Q: What are the target and the starting design?

A: The target is a MucR family transcriptional regulator from Rhodobacterales, possibly a single domain of it. The binder is an antibody Fv, numbered sequentially along each chain.

Target: MSGTGAGDGSGRGLRPRPAVPVETSVTPDYIICLETGRKLVLLRRHLRERLNLTPEEYRRKWGLPPEYPMAAPNYARKRAQIYP

Starting design: VH: EVQLQQSGAELVRPGASVKLSCTASGFTFTNSVYHWVKQRPEQGLEWIGRIYPLLDDIRYAPKFQDKATITADTSSNTAYLQLSSLTSEDTAVYYCTRGKITGSSGVDYWGQGTTLTVSS VL: DIQMTQTTSSLSASLGDRVTISCRASQDVSDYLNWYQQKPDGTVKLLIYYINRLYSGVPSRFSGSGSGTDYSLTISNLEQEDIATYFCQQLGSYPYTFGGGTKVEIK

Backbone model:
């Protein structure tokens, strides 16, 4: 019996599901990682250090737009103001 | 519901400048990236550039770097395209487009277009 | 710059025909490939994004396919309202370039 649920679970649940809806994953102050559910200011660092993913691999995995941010928007803007 | 309302047609002389506007409604302005696109019959569609208002980040196609200035005003939910030193080559329809920063398509709405005519 | 080429600038087909429009990229676009429809009145709408994803509200007779550098838009059952010019656009690398367009007319 190969019915442990992995290949035949409650239907078609083999596709990856994000930790939160993509539409709510970006706010001005933080980004929620779709892999881990963590609220982060620095998504690029988290992807590299915890998941060994590049931003491009992450965007491709989750079908994200090319402009999907890798750092919380307010942090990125404040940093640019401090370090022109 | 979602609307990108562009400013009206413009007739201007060579050498002048013009500022075209694109006002967003029906969604949160800063949750999107706004692009400008030029269309001439013989040249097809050309991407001019885009603004990411939340980051205050602007990118231009190299061809338009010295022709176009893209800005946005978050208080009025409006993106702008300014074109300088106008010539007959600038006669075209100009579209603004948007894409949500989380939307998979990158671009999902187009404004109605603004016709610019540069005539001596 | 990534060059997007639609070699067919214009085509004529009969109502009910299966129509395929091609688009070729000069290099990889990381699957960021959109198709747009521009009606004769100038109205532009997104049809297909991410190569083969149908945008909300777009009729199922539209489909996209392709990989690498070669892409296609297919209209499985051409209708009168499908008279338009169709453009591809890559969003993989700045500048986000468009194909030259393919105008579809009814015979």
């Amino acid at each position: 019996m190969s019915g442990t649920g992995a290949g035949d679970g409650s239907g078609r649940g083999l596709r990856p599901r994000p930790a939160v809806p993509v539409e709510t994953s970006v706010t001005p102050d933080y980004i929620i990682c779709l892999e881990t559910g963590r609220k982060l200011v620095l998504l690029r660092r988290h992807l590299r250090e915890r998941l060994n993913l590049t931003p491009e691999e992450y965007r491709r995995k989750w079908g994200l737009p090319p402009e999907y941010p890798m750092a919380a928007p307010n942090y990125a803007r404040k940093r640019a103001q401090i370090y022109p | 519901e979602v609307q990108l309302q562009q400013s009206g047609a413009e007739l201007v002389r060579p050498g002048a400048s013009v500022k075209l506007s694109c006002t967003a409604s029906g969604f949160t302005f800063t949750n999107s990236v706004y692009h400008w696109v030029k269309q001439r019959p013989e040249q097809g569609l050309e991407w001019i550039g885009r603004i990411y208002p939340l980051l205050d980040d602007i990118r231009y196609a190299p061809k338009f770097q010295d022709k176009a200035t893209i800005t946005a005003d978050t208080s009025s939910n409006t993106a702008y395209l300014q074109l300088s030193s106008l010539t007959s080559e600038d006669t075209a329809v100009y579209y603004c487009t948007r894409g949500k920063i989380t939307g998979s398509s990158g671009v999902d709405y187009w404004g109605q277009g603004t016709t610019l005519t540069v005539s001596s | 710059d990534i060059q997007m080429t639609q070699t067919t600038s214009s085509l004529s087909a009969s109502l009910g025909d299966r129509v395929t429009i091609s688009c070729r990229a000069s290099q990889d676009v990381s699957d960021y490939l959109n198709w747009y429809q521009q009606k004769p009145d100038g109205t532009v709408k997104l049809l297909i994004y991410y190569i083969n994803r149908l945008y909300s509200g777009v009729p199922s007779r539209f489909s996209g396919s392709g990989s690498g550098t070669d892409y296609s838009l297919t209209i499985s059952n051409l209708e009168q309202e499908d008279i338009a010019t169709y453009f591809c656009q890559q969003l993989g690398s700045y500048p986000y370039t468009f194909g030259g367009g393919t105008k579809v007319e009814i015979k």

All structures and binding outcomes here are computed, not measured.

Q: How does the antibody sit?

A: It surrounds Glu67 in a target loop. Heavy Arg50 forms a salt bridge with that glutamate, heavy Val33 rests against it, and light Tyr94 and Tyr96 hydrogen-bond to it. Heavy Ser104 and light Tyr32 bond to the loop's backbone. Heavy Thr102 nestles among target Val22, Glu23, Val26 and Tyr68, while heavy Leu54 and Leu55 cover target Pro73.

Q: What does heavy Leu54Ala do?

A: Predicted binding is about the same. This CDR-H2 position loses its packing on target Pro73 but keeps its backbone hydrogen bond to target Arg77. Heavy Leu55 gains contact with target Ala76, perhaps compensating. The starting design remains the running best.

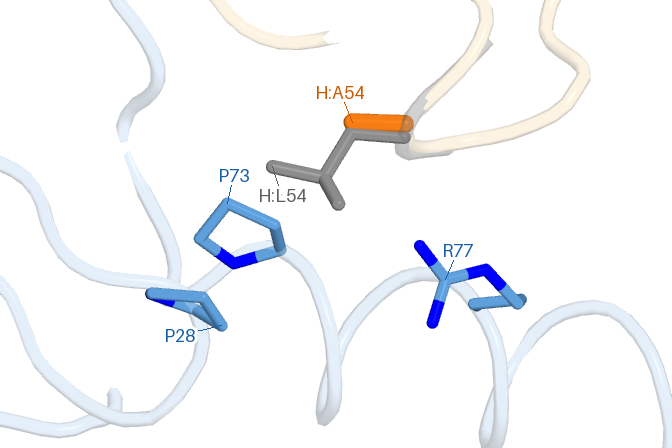
Heavy Leu54Ala near target Pro28, Pro73 and Arg77, with the old side chain gray, the new one orange and target residues blue. Dashes in these pictures mark polar contacts in a single prediction; the description keeps to bonds found in a majority of the models.

Q: And heavy Val33His, in CDR-H1?

A: Predicted binding is much weaker, and the swap is dropped. Valine fits against target Glu67, whereas histidine yields no reliable placement. The larger, polar ring may crowd the glutamate's site.

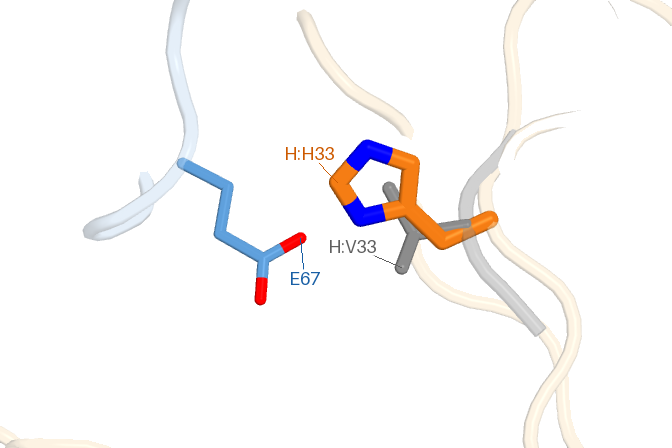
Heavy Val33His beside target Glu67.

Q: How does light Asp31Thr/Tyr96His fare?

A: It is inferior by the score and is not kept. Position 31 only grazes target Arg60 either way, but histidine at 96, in CDR-L3, loses the hydrogen bond to target Glu67. Shorter reach is a plausible cause, though removing aspartate's charge could also matter.

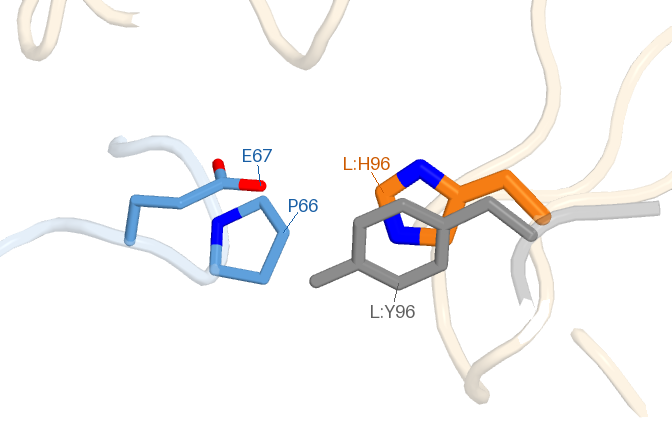
Light Tyr96His with target Pro66 and Glu67.

Q: What about heavy Tyr52Ser/Asp56Ser?

A: The variant is level by the score, so the running best stands. In CDR-H2, position 52 gives up faint contact with target Glu67 and Pro69, while Ser56 packs against and hydrogen-bonds to target Arg77. The effects may cancel, or both may be small.

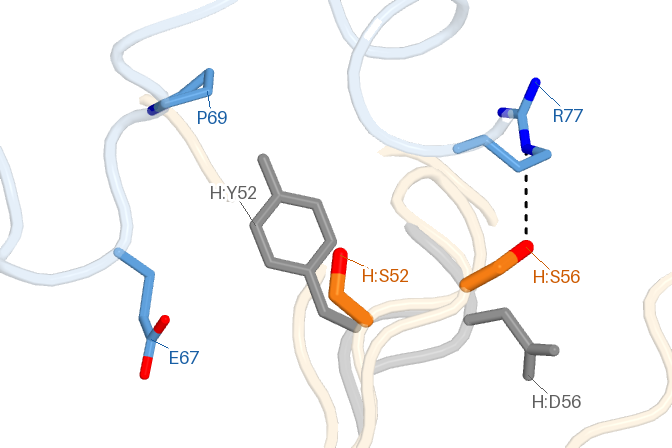
Heavy Tyr52Ser/Asp56Ser with target Glu67, Pro69 and Arg77.

Q: What happens with heavy Ser104Ile, in CDR-H3?

A: It is predicted to impair binding and is set aside. Serine hydrogen-bonds to the backbone of target Gly63; with isoleucine, the binder's position is uncertain. A bulky, branched side chain may fit poorly so near the target backbone.

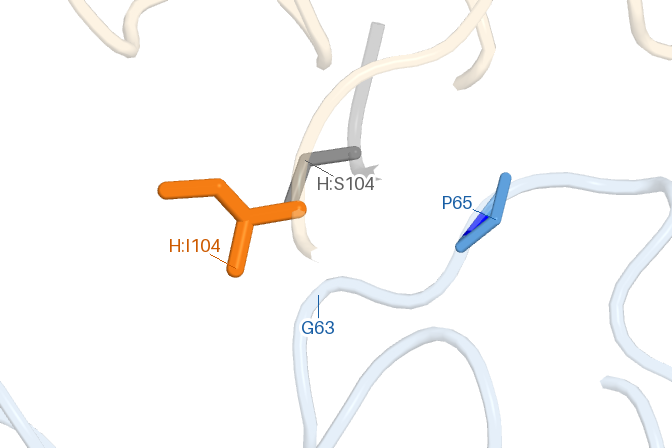
Heavy Ser104Ile near target Gly63 and Pro65.

Q: And light Tyr32Met/Tyr96Met?

A: Predicted binding is weaker, so both tyrosines stay. Met32, in CDR-L1, packs on target Arg59 and Pro66 but loses Pro65 and the bond to Leu64's backbone. Met96 loses the bond to target Glu67. Heavy Thr102 and Ser104 also shed contacts, despite gains elsewhere. The missing hydroxyls probably matter, but neither swap is isolated.

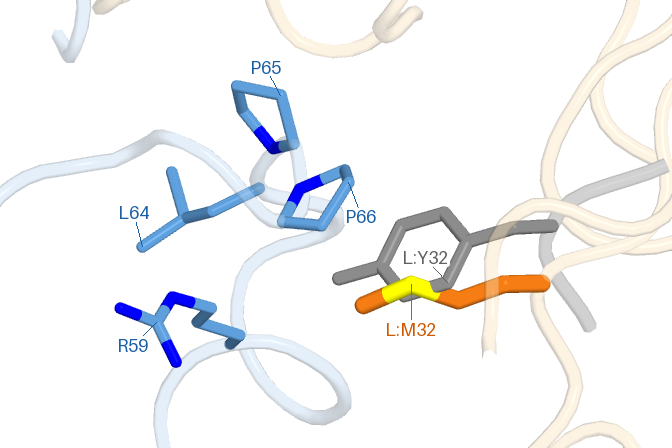
Light Tyr32Met with target Arg59, Leu64, Pro65 and Pro66.

Q: What does light Tyr50Leu do?

A: Predicted binding hardly changes, and the swap is not adopted. This CDR-L2 tyrosine brushes target Arg59 and Arg60, while leucine settles against target Gly63. The position seems peripheral.

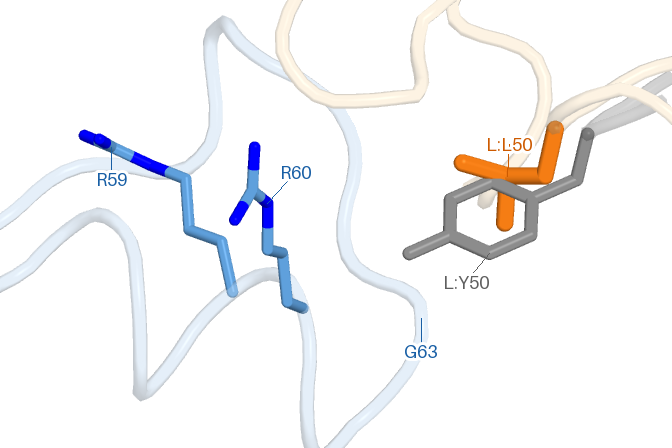
Light Tyr50Leu near target Arg59, Arg60 and Gly63.

Q: How about light Leu91Phe, in CDR-L3?

A: It is inferior by the score, so leucine stays. Phenylalanine turns a marginal contact with target Pro66 into real packing. Aromatic rings often suit proline, so the contacts do not explain the loss.

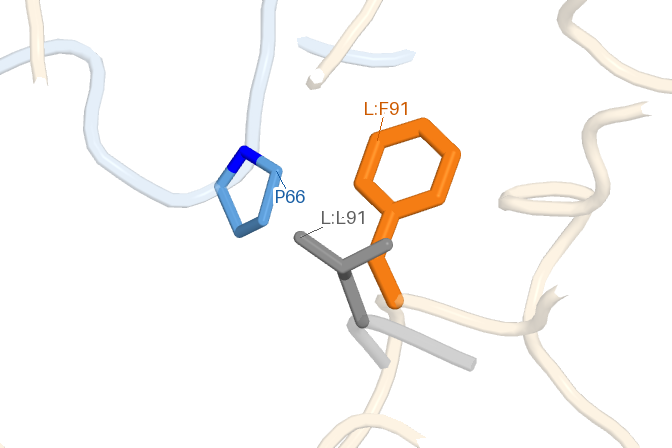
Light Leu91Phe beside target Pro66.

Q: And heavy Arg50Val?

A: The swap is predicted to impair binding and is discarded. Arginine makes the salt bridge to target Glu67, and the valine variant has no dependable binding pose. A short, neutral side chain cannot balance the glutamate's charge, which likely explains the decline.

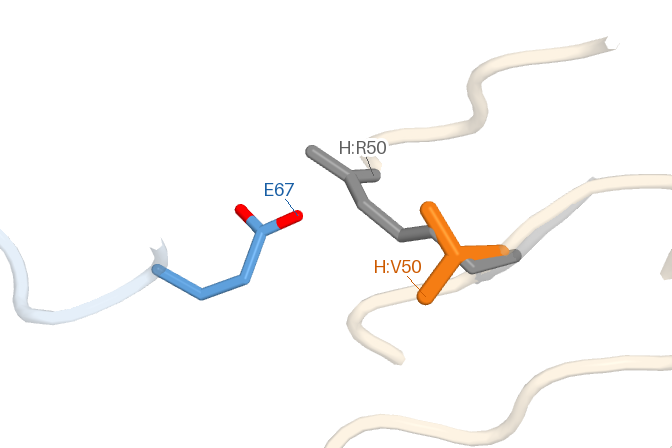
Heavy Arg50Val beside target Glu67, with the variant laid onto the earlier design's pose.

Q: What happens with heavy Gly103Ser?

A: Predicted binding is stronger, making this the running best. Glycine skims target Pro65, and serine lightly touches Gly63, Leu64 and Pro65. Neighbouring heavy Ser104 now packs on target Gly63 and bonds to it backbone to backbone, while heavy Thr102 loses target Tyr68. Serine is less flexible than glycine and may favor a better-fitting CDR-H3 shape.

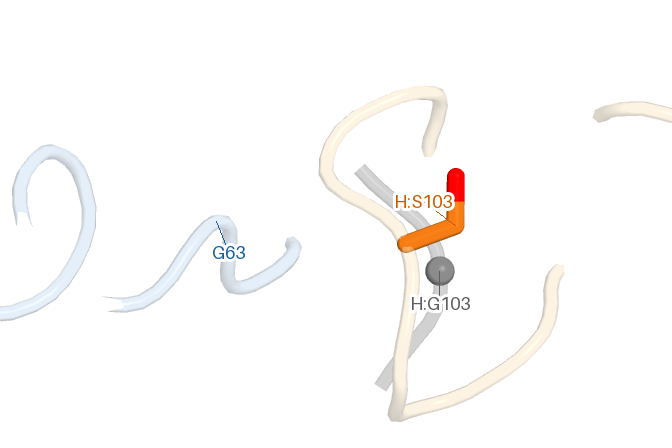
Heavy Gly103Ser near target Gly63, with the old binder laid onto the new pose.

Q: On that design, what does heavy Asp56Gly do?

A: It is predicted to leave binding about unchanged, and aspartate stays. Both residues sit at the fringe of target Arg77. Together with the earlier serine variant, this suggests the negative charge contributes little here.

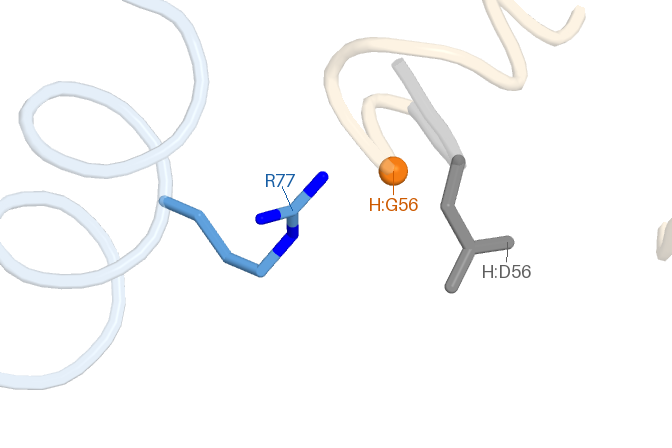
Heavy Asp56Gly beside target Arg77.

Q: How does heavy Ile101Ala with light Ser30Asn fare?

A: Predicted binding is weaker, and neither is kept. Ile101, in CDR-H3, packs on target Pro65 and Tyr68, which alanine scarcely reaches. Light position 30 stays marginal near target Glu56, adding a slight touch on Arg60. Lost hydrophobic packing is the likelier cause, despite new contacts from heavy Tyr52 and Thr102, but the pair leaves that unproven.

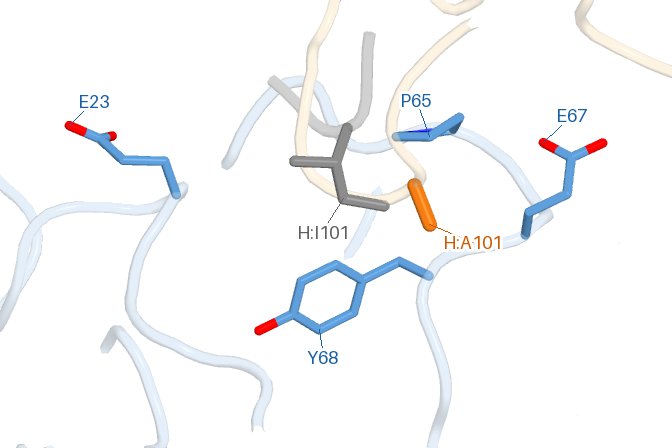
Heavy Ile101Ala with target Glu23, Pro65, Glu67 and Tyr68.

Q: And heavy Asn31Arg, in CDR-H1?

A: It ties by the score, so the running best holds. Asparagine just reaches target Glu23, whereas arginine packs against it and bonds to its backbone. The cost of ordering a long, flexible side chain may offset those contacts.

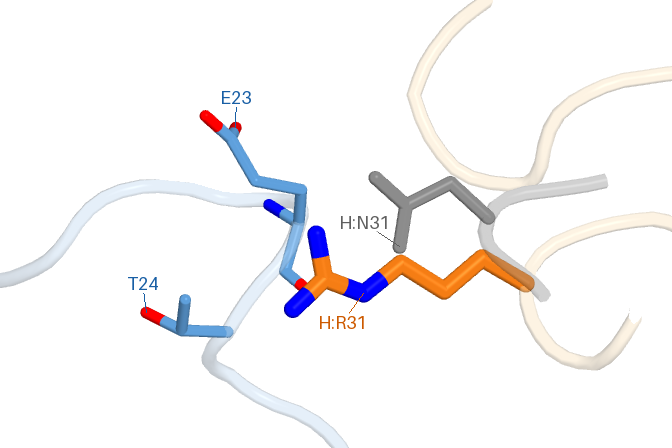
Heavy Asn31Arg near target Glu23 and Thr24.

Q: What about heavy Ser104Asn/Gly106Trp?

A: The pair is predicted to impair binding and is dropped. Trp106 covers target Leu64, Pro65 and Pro66, where glycine only brushes Pro65, and heavy Ile101 gains target Pro69. However, Asn104 loses the bond and packing with target Gly63, and heavy Arg50 loses packing on target Glu67. The added bulk may shift CDR-H3, though either swap could be responsible.

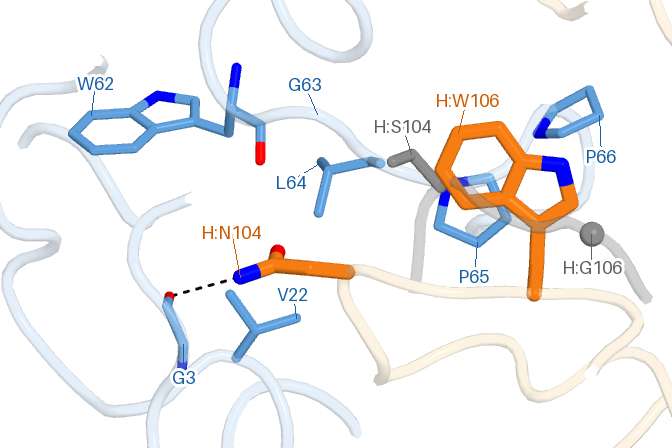
Heavy Ser104Asn/Gly106Trp near target Gly63, Leu64, Pro65 and Pro66, with the old binder laid onto the new pose.

Q: And heavy Leu55Met/Ser104Pro?

A: The variant is superior by the score and becomes the running best. Met55 keeps target Pro73 and adds Ala76, losing a backbone bond to Arg77. Pro104 gives up the bond to target Gly63 and only lightly touches that loop, so the bond is apparently dispensable. Heavy Ile101 gains target Pro69, and heavy Thr102 gains target Val26 and Tyr68. Proline may brace CDR-H3 and methionine may fit the helix better, but the credit cannot be divided.

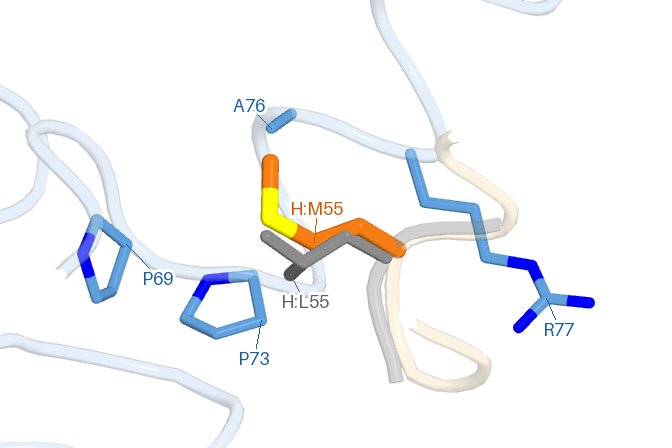
Heavy Leu55Met with target Pro69, Pro73, Ala76 and Arg77, with the old binder laid onto the new pose.

Q: Which design is best overall?

A: The one carrying heavy Leu55Met/Gly103Ser/Ser104Pro. Its predicted binding is much stronger than the starting design's, with moderate confidence in the modelled interface.

Final design: VH: EVQLQQSGAELVRPGASVKLSCTASGFTFTNSVYHWVKQRPEQGLEWIGRIYPLMDDIRYAPKFQDKATITADTSSNTAYLQLSSLTSEDTAVYYCTRGKITSPSGVDYWGQGTTLTVSS VL: DIQMTQTTSSLSASLGDRVTISCRASQDVSDYLNWYQQKPDGTVKLLIYYINRLYSGVPSRFSGSGSGTDYSLTISNLEQEDIATYFCQQLGSYPYTFGGGTKVEIK

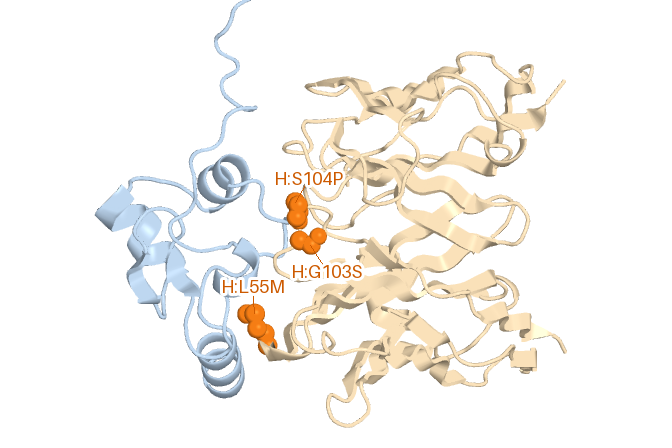
The whole final complex, with the target pale blue, the binder pale orange and side chains that differ from the start as orange spheres.

Q: What does this target want from a binder?

A: The predictions favor enclosing target Glu67 with a positive charge at heavy 50, a compact hydrophobic residue at heavy 33, and tyrosine hydroxyls at light 94 and 96. Light Tyr32 suits the backbone and prolines just before that glutamate. Heavy Ile101 and Thr102 supply packing around target Tyr68, and hydrophobic heavy 54 and 55 cover target Pro73, although 54 tolerates alanine.

They also favor serine at heavy 103 and, together with Met55, proline at 104, possibly because a less flexible CDR-H3 seats better. They disfavor removing heavy Arg50 or placing histidine at heavy 33, isoleucine at heavy 104 or phenylalanine at light 91. Extra contacts at heavy 31, heavy 56 or light 50 bring no clear predicted gain in these variants.